# What a Nanobody Needs to Hold a Bacterial FHA Domain

## How the starting design sits

The target is an FHA domain-containing protein from Bacteria; FHA domains are best known for recognizing phosphothreonine in partner proteins. The binder is a nanobody, a single antibody domain that makes contact mainly through three loops, CDR1, CDR2 and CDR3. Numbering runs straight along each chain as shown.

Target: MKRREETMPKLSISGDNGKNKEIPLPPQNFHIGRNEKNDLVLPDKTVSRQHARLLFNSDLHLWQIENLSTTNPVFHNDKQLVKPSLLFDQDVIEIGIYTLTFADDERLSDE

Starting nanobody: QVQLQESGGGLVQPGGSLRLSCAASGTTFSGHNLGWYRQAPGKERELVASISDEDDTKYAESVEGRFTISRDNVKNTLYLQMNSLKPEDTAMYYCRDYSTASWGQGTQVTVSS

Computed backbone of the complex, before any changes:
Amino acid sequence: MKRREETMPKLSISGDNGKNKEIPLPPQNFHIGRNEKNDLVLPDKTVSRQHARLLFNSDLHLWQIENLSTTNPVFHNDKQLVKPSLLFDQDVIEIGIYTLTFADDERLSDE
Amino acid sequence: QVQLQESGGGLVQPGGSLRLSCAASGTTFSGHNLGWYRQAPGKERELVASISDEDDTKYAESVEGRFTISRDNVKNTLYLQMNSLKPEDTAMYYCRDYSTASWGQGTQVTVSS
């Protein structure tokens, strides 16, 4: 992995009026949903209990987003997510009332 | 083609009431998560109220107890009843369908003496 820990990707969460939050993404599966078992808990009834996950694809060295909900959509840059999609810096994810922004710092010294 | 059209805005005195409506075409609201947002000049758009696919409601602190979100799935219409209006409620109000990622065009609410 070419990325140092202090440059890990982050999610910025908004949509709960004035409660902005940033969460680092370690290189492992990261689950999002209303249920307390998720890595990111979005406690609103517009969010499915197990709604989405972020996956690090080691072959591509890129993160992916996948909708796990059978009843509620995930939107990625205003498009409904129907299969796992790659995430790039500043991509926007919408889940219920929440907006999540994916931030992935660039590496300056490598290829 | 999904379209959301708000109506019911206008000029009202402080303490007054308005009822906003949002009519949908090209989709049905039954089973959808829906919401109302507002945007005052120079400010970011903010969530006012939401209603889940199971009719659970949530309100911004600034409007709780004064505003009521509801829907009528037969008429395919979302409502926002706004009571005890304050000048701070002045904004463009937008309908949101989270299930289709659709926005309405907005209806202006102005609270002024």

The nanobody sits on a group of target loops plus E94, which lies in a strand. From CDR1, the binder's N33 packs against the target's T46, hydrogen-bonds to its backbone and also hydrogen-bonds to N72. In CDR2, S52 and D56 lie against K45, while K58 forms salt bridges with D16 and D44. In CDR3, R96 pairs with E94, Y98 rests on G96 and I97, and A101 touches F75. The framework residue L47 packs on I97, and its backbone hydrogen-bonds to N17.

Every structure and binding effect here is a computed estimate, not a measurement, and would need experiments to confirm it.

## CDR2 over D44 and K45

Problem: The first variant combines D53H and K58N in CDR2 with S99N in CDR3. D53 only grazes the target's N72, K58 holds its salt bridges with D16 and D44, and S99 lightly touches P73 and F75. What happens when a charged anchor gives way to a neutral side chain while its neighbors change too?

Solution: Predicted affinity rises by a large margin, and all three swaps enter the working design. N58 now hydrogen-bonds to D44, N99 packs on P73, and H53 stays at the fringe near K45 and N72. The larger N99 may help by covering more of P73, but the contacts do not explain so large a gain, and the swaps cannot be credited separately.

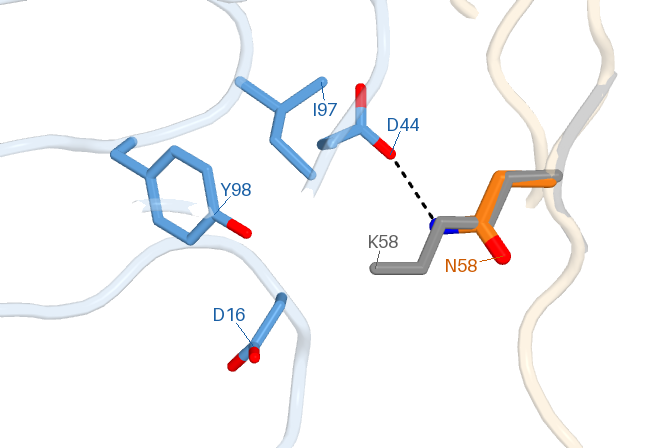
K58N on the nanobody, with the old side chain in gray, the new one in orange and the target's D16, D44, I97 and Y98 in blue. In every panel, a dashed line is a polar contact in that particular model; the text counts only contacts that most of the models share.

Problem: Next come N33A in CDR1, D56G in CDR2 and A101R in CDR3. N33 packs on T46 and hydrogen-bonds to its backbone and to N72; D56 lies against K45; A101 packs on F75. Two polar side chains shrink and a small one becomes long and positive. Is that a good trade?

Solution: The modelled interface improves, and the working design takes on all three swaps. A33 keeps its packing on T46, and G56 hardly reaches K45. R101 still covers F75, and adds packing on D78 and salt bridges with D78 and E94. Nearby, S50 now hydrogen-bonds to D44, T57's backbone does so to K45, and N58 packs on D44 instead of hydrogen-bonding to it. Opposite charges make R101 the likeliest contributor, though this variant alone cannot prove it.

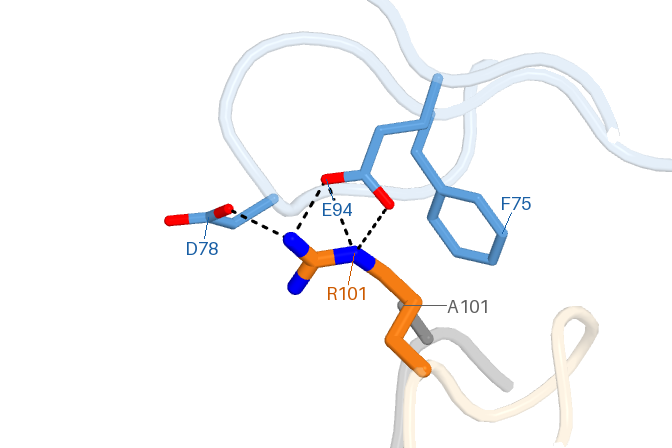
A101R on the nanobody, shown with the target's F75, D78 and E94.

Problem: Now a single swap, N58T. In the working design, N58 packs on the target's D44 and K45, and its side chain hydrogen-bonds to the backbone of K45. Threonine is also polar and of similar size. Is it a fair substitute?

Solution: This variant is expected to be a much weaker binder, so N58 stays. The model finds no placement it trusts, which leaves no new contacts to read. One plausible reason is that threonine's hydroxyl cannot replace the hydrogen bonding of asparagine's amide.

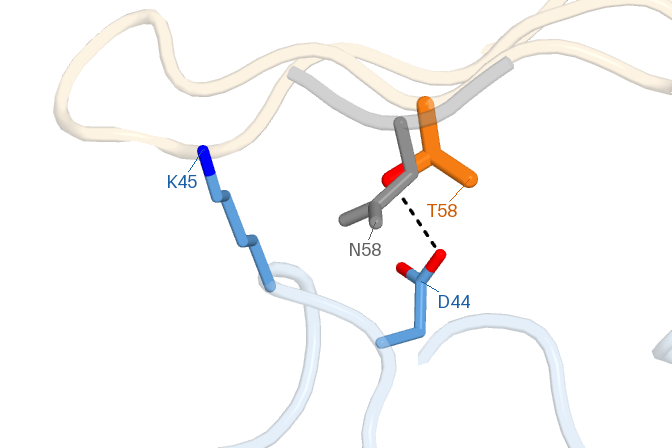
N58T on the nanobody, shown with the target's D44 and K45.

## CDR3 beside F75, D78 and E94

Problem: R101N tests the arginine by itself. R101 packs on the target's F75 and D78 and forms salt bridges with D78 and E94. Can a shorter, neutral, polar side chain do the same work?

Solution: The swap is predicted to diminish binding severely, and the working design keeps R101. N101 still packs on F75 and hydrogen-bonds to E94, but the salt bridges are gone. In CDR2, N58 regains a hydrogen bond to D44 while its contacts with K45 disappear, as does the bond from T57's backbone. The lost positive charge is the likely cause.

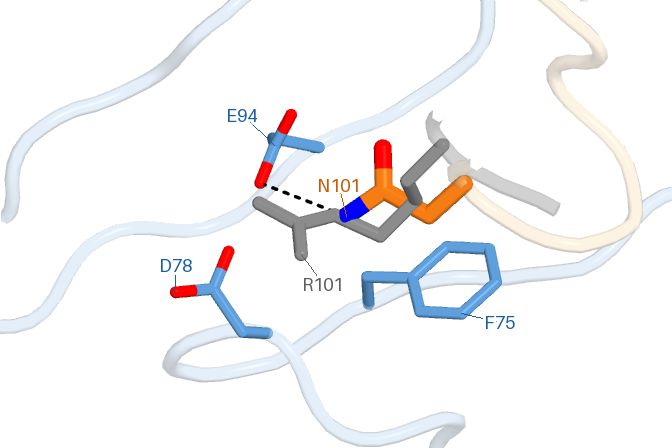
R101N on the nanobody, shown with the target's F75, D78 and E94.

Problem: One variant joins A33G, G56P and Y98F. A33 packs on the target's T46, G56 lies at the edge of K45, and Y98 packs on T46, G96 and I97. The tyrosine loses only its hydroxyl, while the other swaps alter small residues in CDR1 and CDR2. Does the set hold together?

Solution: It is expected to hurt binding badly, and none of the swaps is kept. No reliable pose emerges, so the contacts cannot say which swap is at fault. Proline's rigidity at position 56 is one possible cause, but the blame stays shared for now.

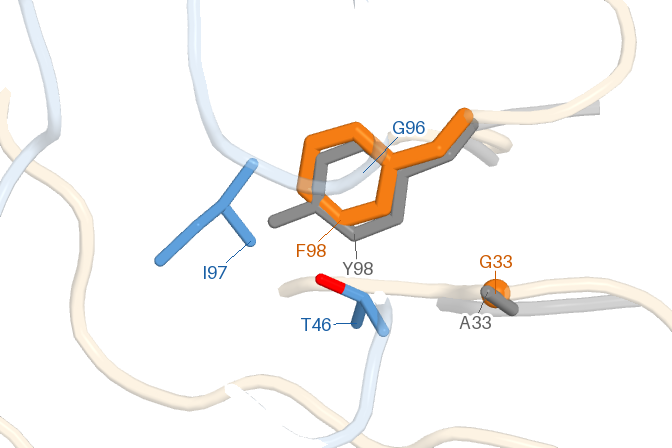
Y98F and A33G on the nanobody, shown with the target's T46, G96 and I97.

Problem: S52D, N58Y and R101N arrive together. S52 packs on the target's K45, N58 packs on D44 and K45 and bonds to K45's backbone, and R101 has its salt bridges with D78 and E94. Could a new negative charge near K45 make up for the positive one lost from CDR3?

Solution: Predicted affinity falls steeply, and the working design is unchanged. The complex is not modelled with confidence. R101N is already costly alone, which may be reason enough; the effects of D52 and Y58 remain unresolved.

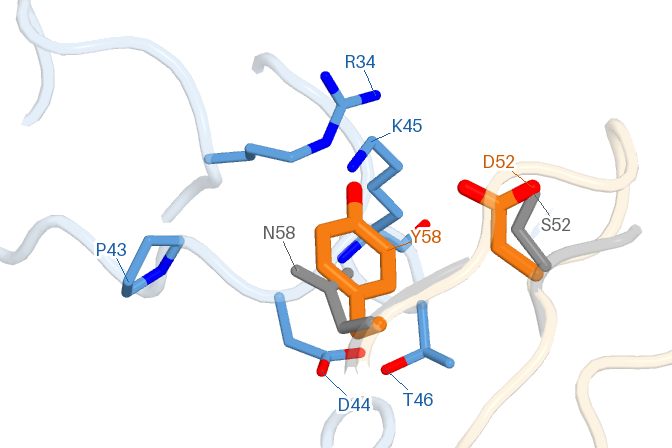
N58Y and S52D laid onto the earlier design's pose, shown with the target's R34, P43, D44, K45 and T46.

Problem: S52E stands alone. S52 is a small residue packed on the target's K45, and glutamate would bring a negative charge close to that lysine. Does the attraction pay?

Solution: No; the modelled interface deteriorates sharply, and S52 remains. The predicted position of the nanobody is too uncertain to show any new contact. Glutamate is larger than serine, so its bulk may outweigh the expected attraction to K45.

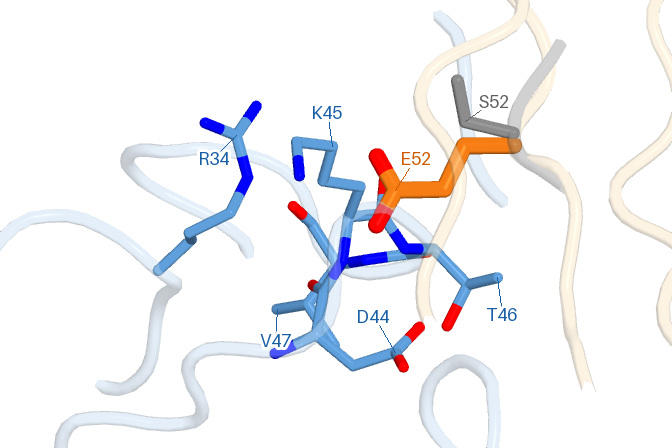
S52E laid onto the earlier design's pose, shown with the target's R34, D44, K45, T46 and V47.

Problem: R101E reverses the charge at position 101, where the arginine packs on the target's F75 and D78 and pairs with D78 and E94. What should a negative side chain do beside two acids?

Solution: A much weaker binder is expected, and R101 is retained. The model cannot place this variant dependably. Like charges repel, so glutamate probably turns a favorable pairing with D78 and E94 into an unfavorable one.

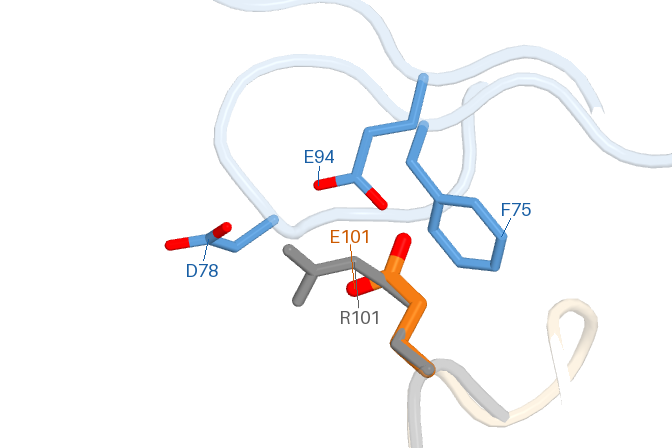
R101E laid onto the earlier design's pose, shown with the target's F75, D78 and E94.

## CDR2 and CDR3 around K45 and P73

Problem: S50R, T57S and N58K all fall in CDR2. S50 hydrogen-bonds to the target's D44, T57's backbone does so to K45, and N58 packs on both residues while bonding to K45's backbone. Would more positive charge suit this edge, given that the starting design carried K58?

Solution: It is predicted to reduce binding heavily, and the swaps are dropped. There is no trustworthy pose to inspect. Added positive charge near K45 may be unfavorable, but with three swaps at once the cause cannot be assigned.

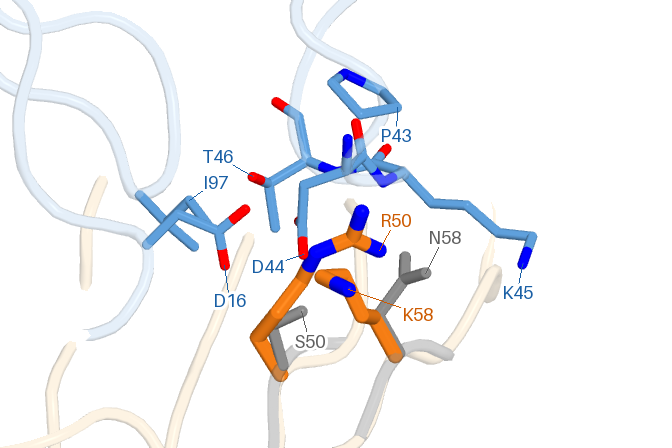
S50R and N58K laid onto the earlier design's pose, shown with the target's D16, P43, D44, K45, T46 and I97.

Problem: R101L keeps a sizeable side chain but makes it greasy. The arginine packs on the target's F75 as well as pairing with D78 and E94. Is contact with F75 the part that counts?

Solution: Apparently not by itself: predicted affinity drops a long way, and the working design keeps its arginine. The variant's pose is left unresolved. Leucine cannot form salt bridges with D78 or E94, which is the likely shortfall.

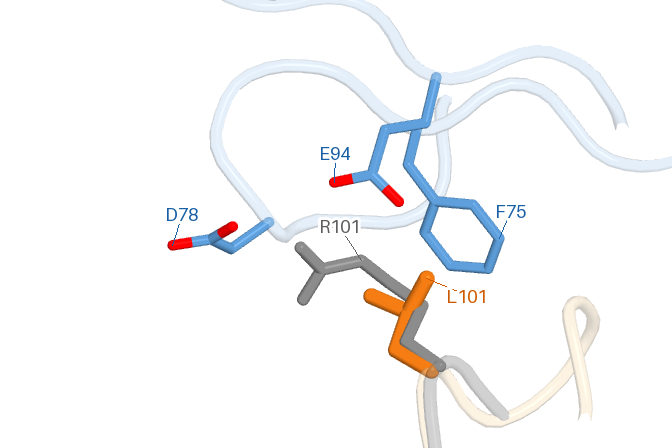
R101L laid onto the earlier design's pose, shown with the target's F75, D78 and E94.

Problem: S52Q returns to the serine that packs on the target's K45. Glutamine is longer but, unlike glutamate, uncharged. Does removing the charge from the question change the answer?

Solution: This swap too is expected to hurt a great deal, so S52 stays. Again, the model offers no dependable contacts. Since a neutral side chain fares no better than a charged one, size is the more likely difficulty.

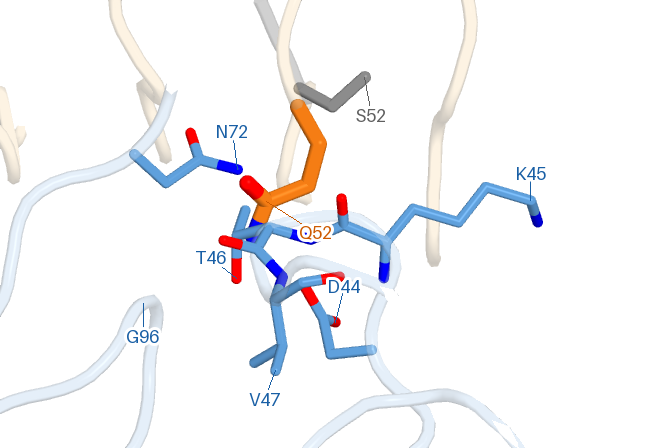
S52Q laid onto the earlier design's pose, shown with the target's D44, K45, T46, V47, N72 and G96.

Problem: A33N, N99D and R101N form the next set. A33 packs on the target's T46, N99 packs on P73, and R101 covers F75 and D78 while pairing with D78 and E94. A33N restores the starting residue. Can it offset the changes in CDR3?

Solution: Binding is predicted to be greatly diminished, and the working design stands. The computed complex is too uncertain to interpret. Losing R101's charge may account for the result, as R101N is harmful alone; N33 and D99 cannot be judged here.

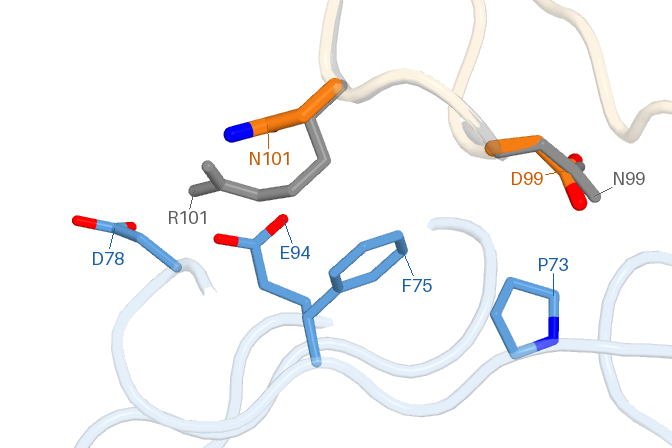
R101N and N99D laid onto the earlier design's pose, shown with the target's P73, F75, D78 and E94.

Problem: G56Y puts a large aromatic ring where glycine hardly meets the target's K45. With so little contact to lose, is there room for something bigger?

Solution: The modelled interface worsens markedly, and G56 is kept. No firm pose is found to show where the ring would go. Tyrosine's bulk is the probable problem, even at a position that touches so little.

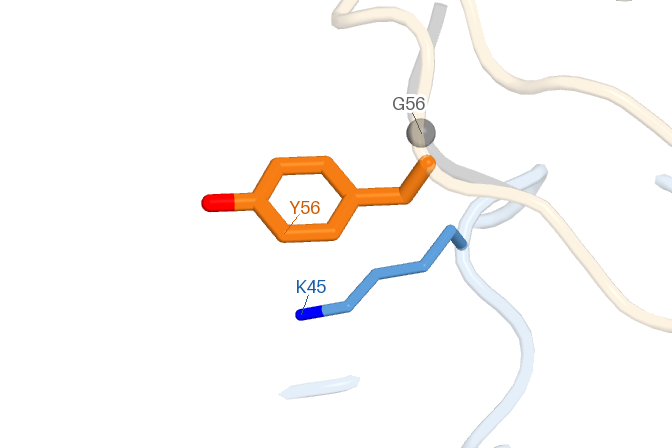
G56Y on the nanobody, shown with the target's K45.

Problem: S52L, G56V and Y98H change together. S52 packs on the target's K45, G56 sits at its edge, and Y98 packs on T46, G96 and I97. Can two greasy side chains in CDR2 and a smaller, more polar ring in CDR3 serve instead?

Solution: A far weaker binder is expected, and all three swaps are set aside. The model does not settle on an interface. Added bulk in CDR2 may contribute, but nothing here separates it from the effect of H98.

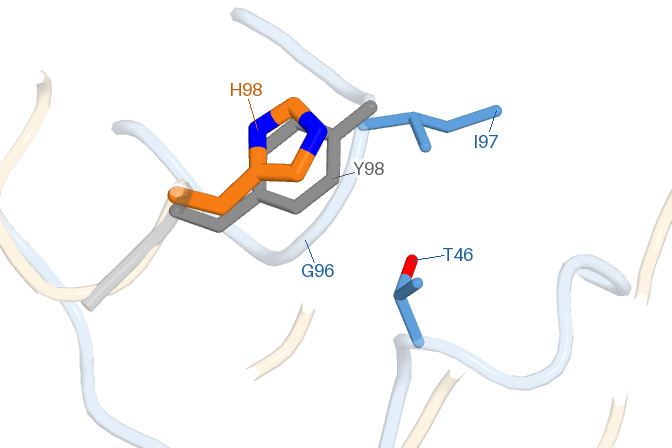
Y98H laid onto the earlier design's pose, shown with the target's T46, G96 and I97.

## Position 98 by T46, G96 and I97

Problem: Y98F now appears without companions. Y98 packs on the target's T46, G96 and I97, and the swap removes only the ring's hydroxyl. Does that polar group matter?

Solution: The swap is predicted to boost binding, and F98 joins the working design. It packs on the same residues, so the listed contacts do not explain the gain; a less polar ring may simply suit the surroundings of I97 better. The earlier failure with A33G and G56P therefore cannot be put down to Y98F alone.

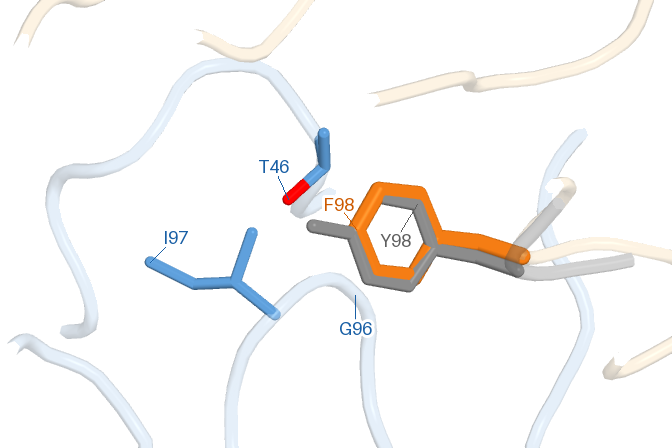
Y98F on the nanobody, shown with the target's T46, G96 and I97.

Problem: N58S, F98Y and R101A come as a set. N58 packs on the target's D44 and bonds to K45's backbone, F98 packs on T46, G96 and I97, and R101 holds F75, D78 and E94. How much can be trimmed while the nanobody keeps its seat?

Solution: Predicted affinity falls far, and the working design does not change. This time the pose is clear. S58 hydrogen-bonds to D44 but not to K45, Y98 packs as F98 does, and A101 keeps only F75. The bonds from S50 to D44 and from T57's backbone to K45 are also lost. The missing charge at 101 is a likely cause, though not a proven sole one.

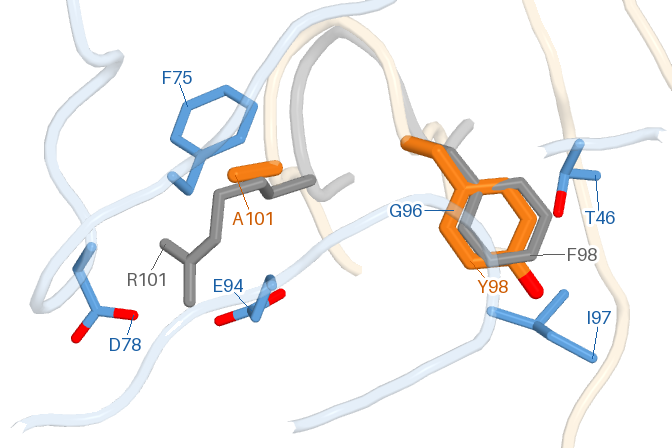
F98Y and R101A on the nanobody, shown with the target's T46, F75, D78, E94, G96 and I97.

Problem: F98N replaces the aromatic ring, which packs on the target's T46, G96 and I97, with a small polar side chain. Is a ring needed here at all?

Solution: It seems so: this variant is expected to bind much more weakly, and F98 remains. The nanobody's placement is no longer modelled reliably. Asparagine has no broad nonpolar face to lay against I97, which probably explains the loss.

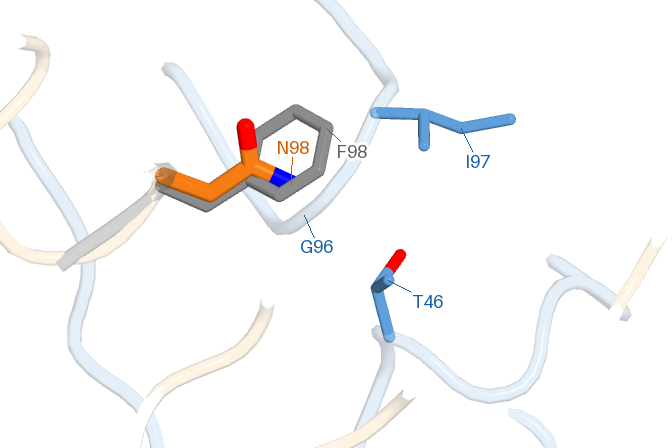
F98N laid onto the earlier design's pose, shown with the target's T46, G96 and I97.

## The final design

The overall best is the working design that carries F98. It differs from the start by N33A, D53H, D56G, K58N, Y98F, S99N and A101R, and is predicted to be a far stronger binder.

Final nanobody: QVQLQESGGGLVQPGGSLRLSCAASGTTFSGHALGWYRQAPGKERELVASISHEDGTNYAESVEGRFTISRDNVKNTLYLQMNSLKPEDTAMYYCRDFNTRSWGQGTQVTVSS

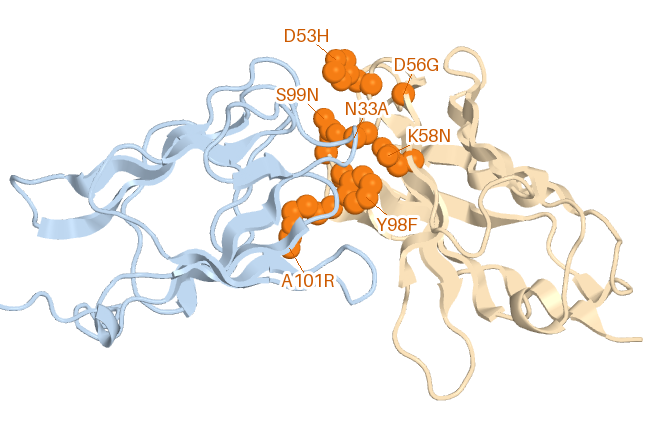
The whole final complex, with the target in pale blue, the binder in pale orange and the side chains that differ from the start as orange spheres.

## What this target wants from a binder

The predictions favor a positive charge at binder position 101, facing the target's D78 and E94. Arginine also packs on F75, but contact there is not enough: asparagine, glutamate and leucine each fail alone. R96, never varied, adds another salt bridge with E94.

Position 98 favors a nonpolar aromatic ring against T46, G96 and I97. Phenylalanine is predicted to beat tyrosine, and asparagine fails. Histidine was tried only in company, so its own effect is open.

In CDR2, the predictions favor staying small at 52 and 56. Glutamate and glutamine fail at 52, as does tyrosine at 56. Asparagine suits 58, beside D44 and K45, and threonine does not replace it. Lysine worked there in the starting design, so its later failure in a group is no verdict on lysine itself.

Other lessons are softer. A33 on T46, H53 near T71 and N99 on P73 belong to the best design, but each arrived with other swaps. S50 and the backbone of T57 bond to D44 and K45, yet neither position was tested alone. What the predictions advise against most clearly is losing the positive charge at 101, losing the ring at 98, or adding bulk at 52 and 56.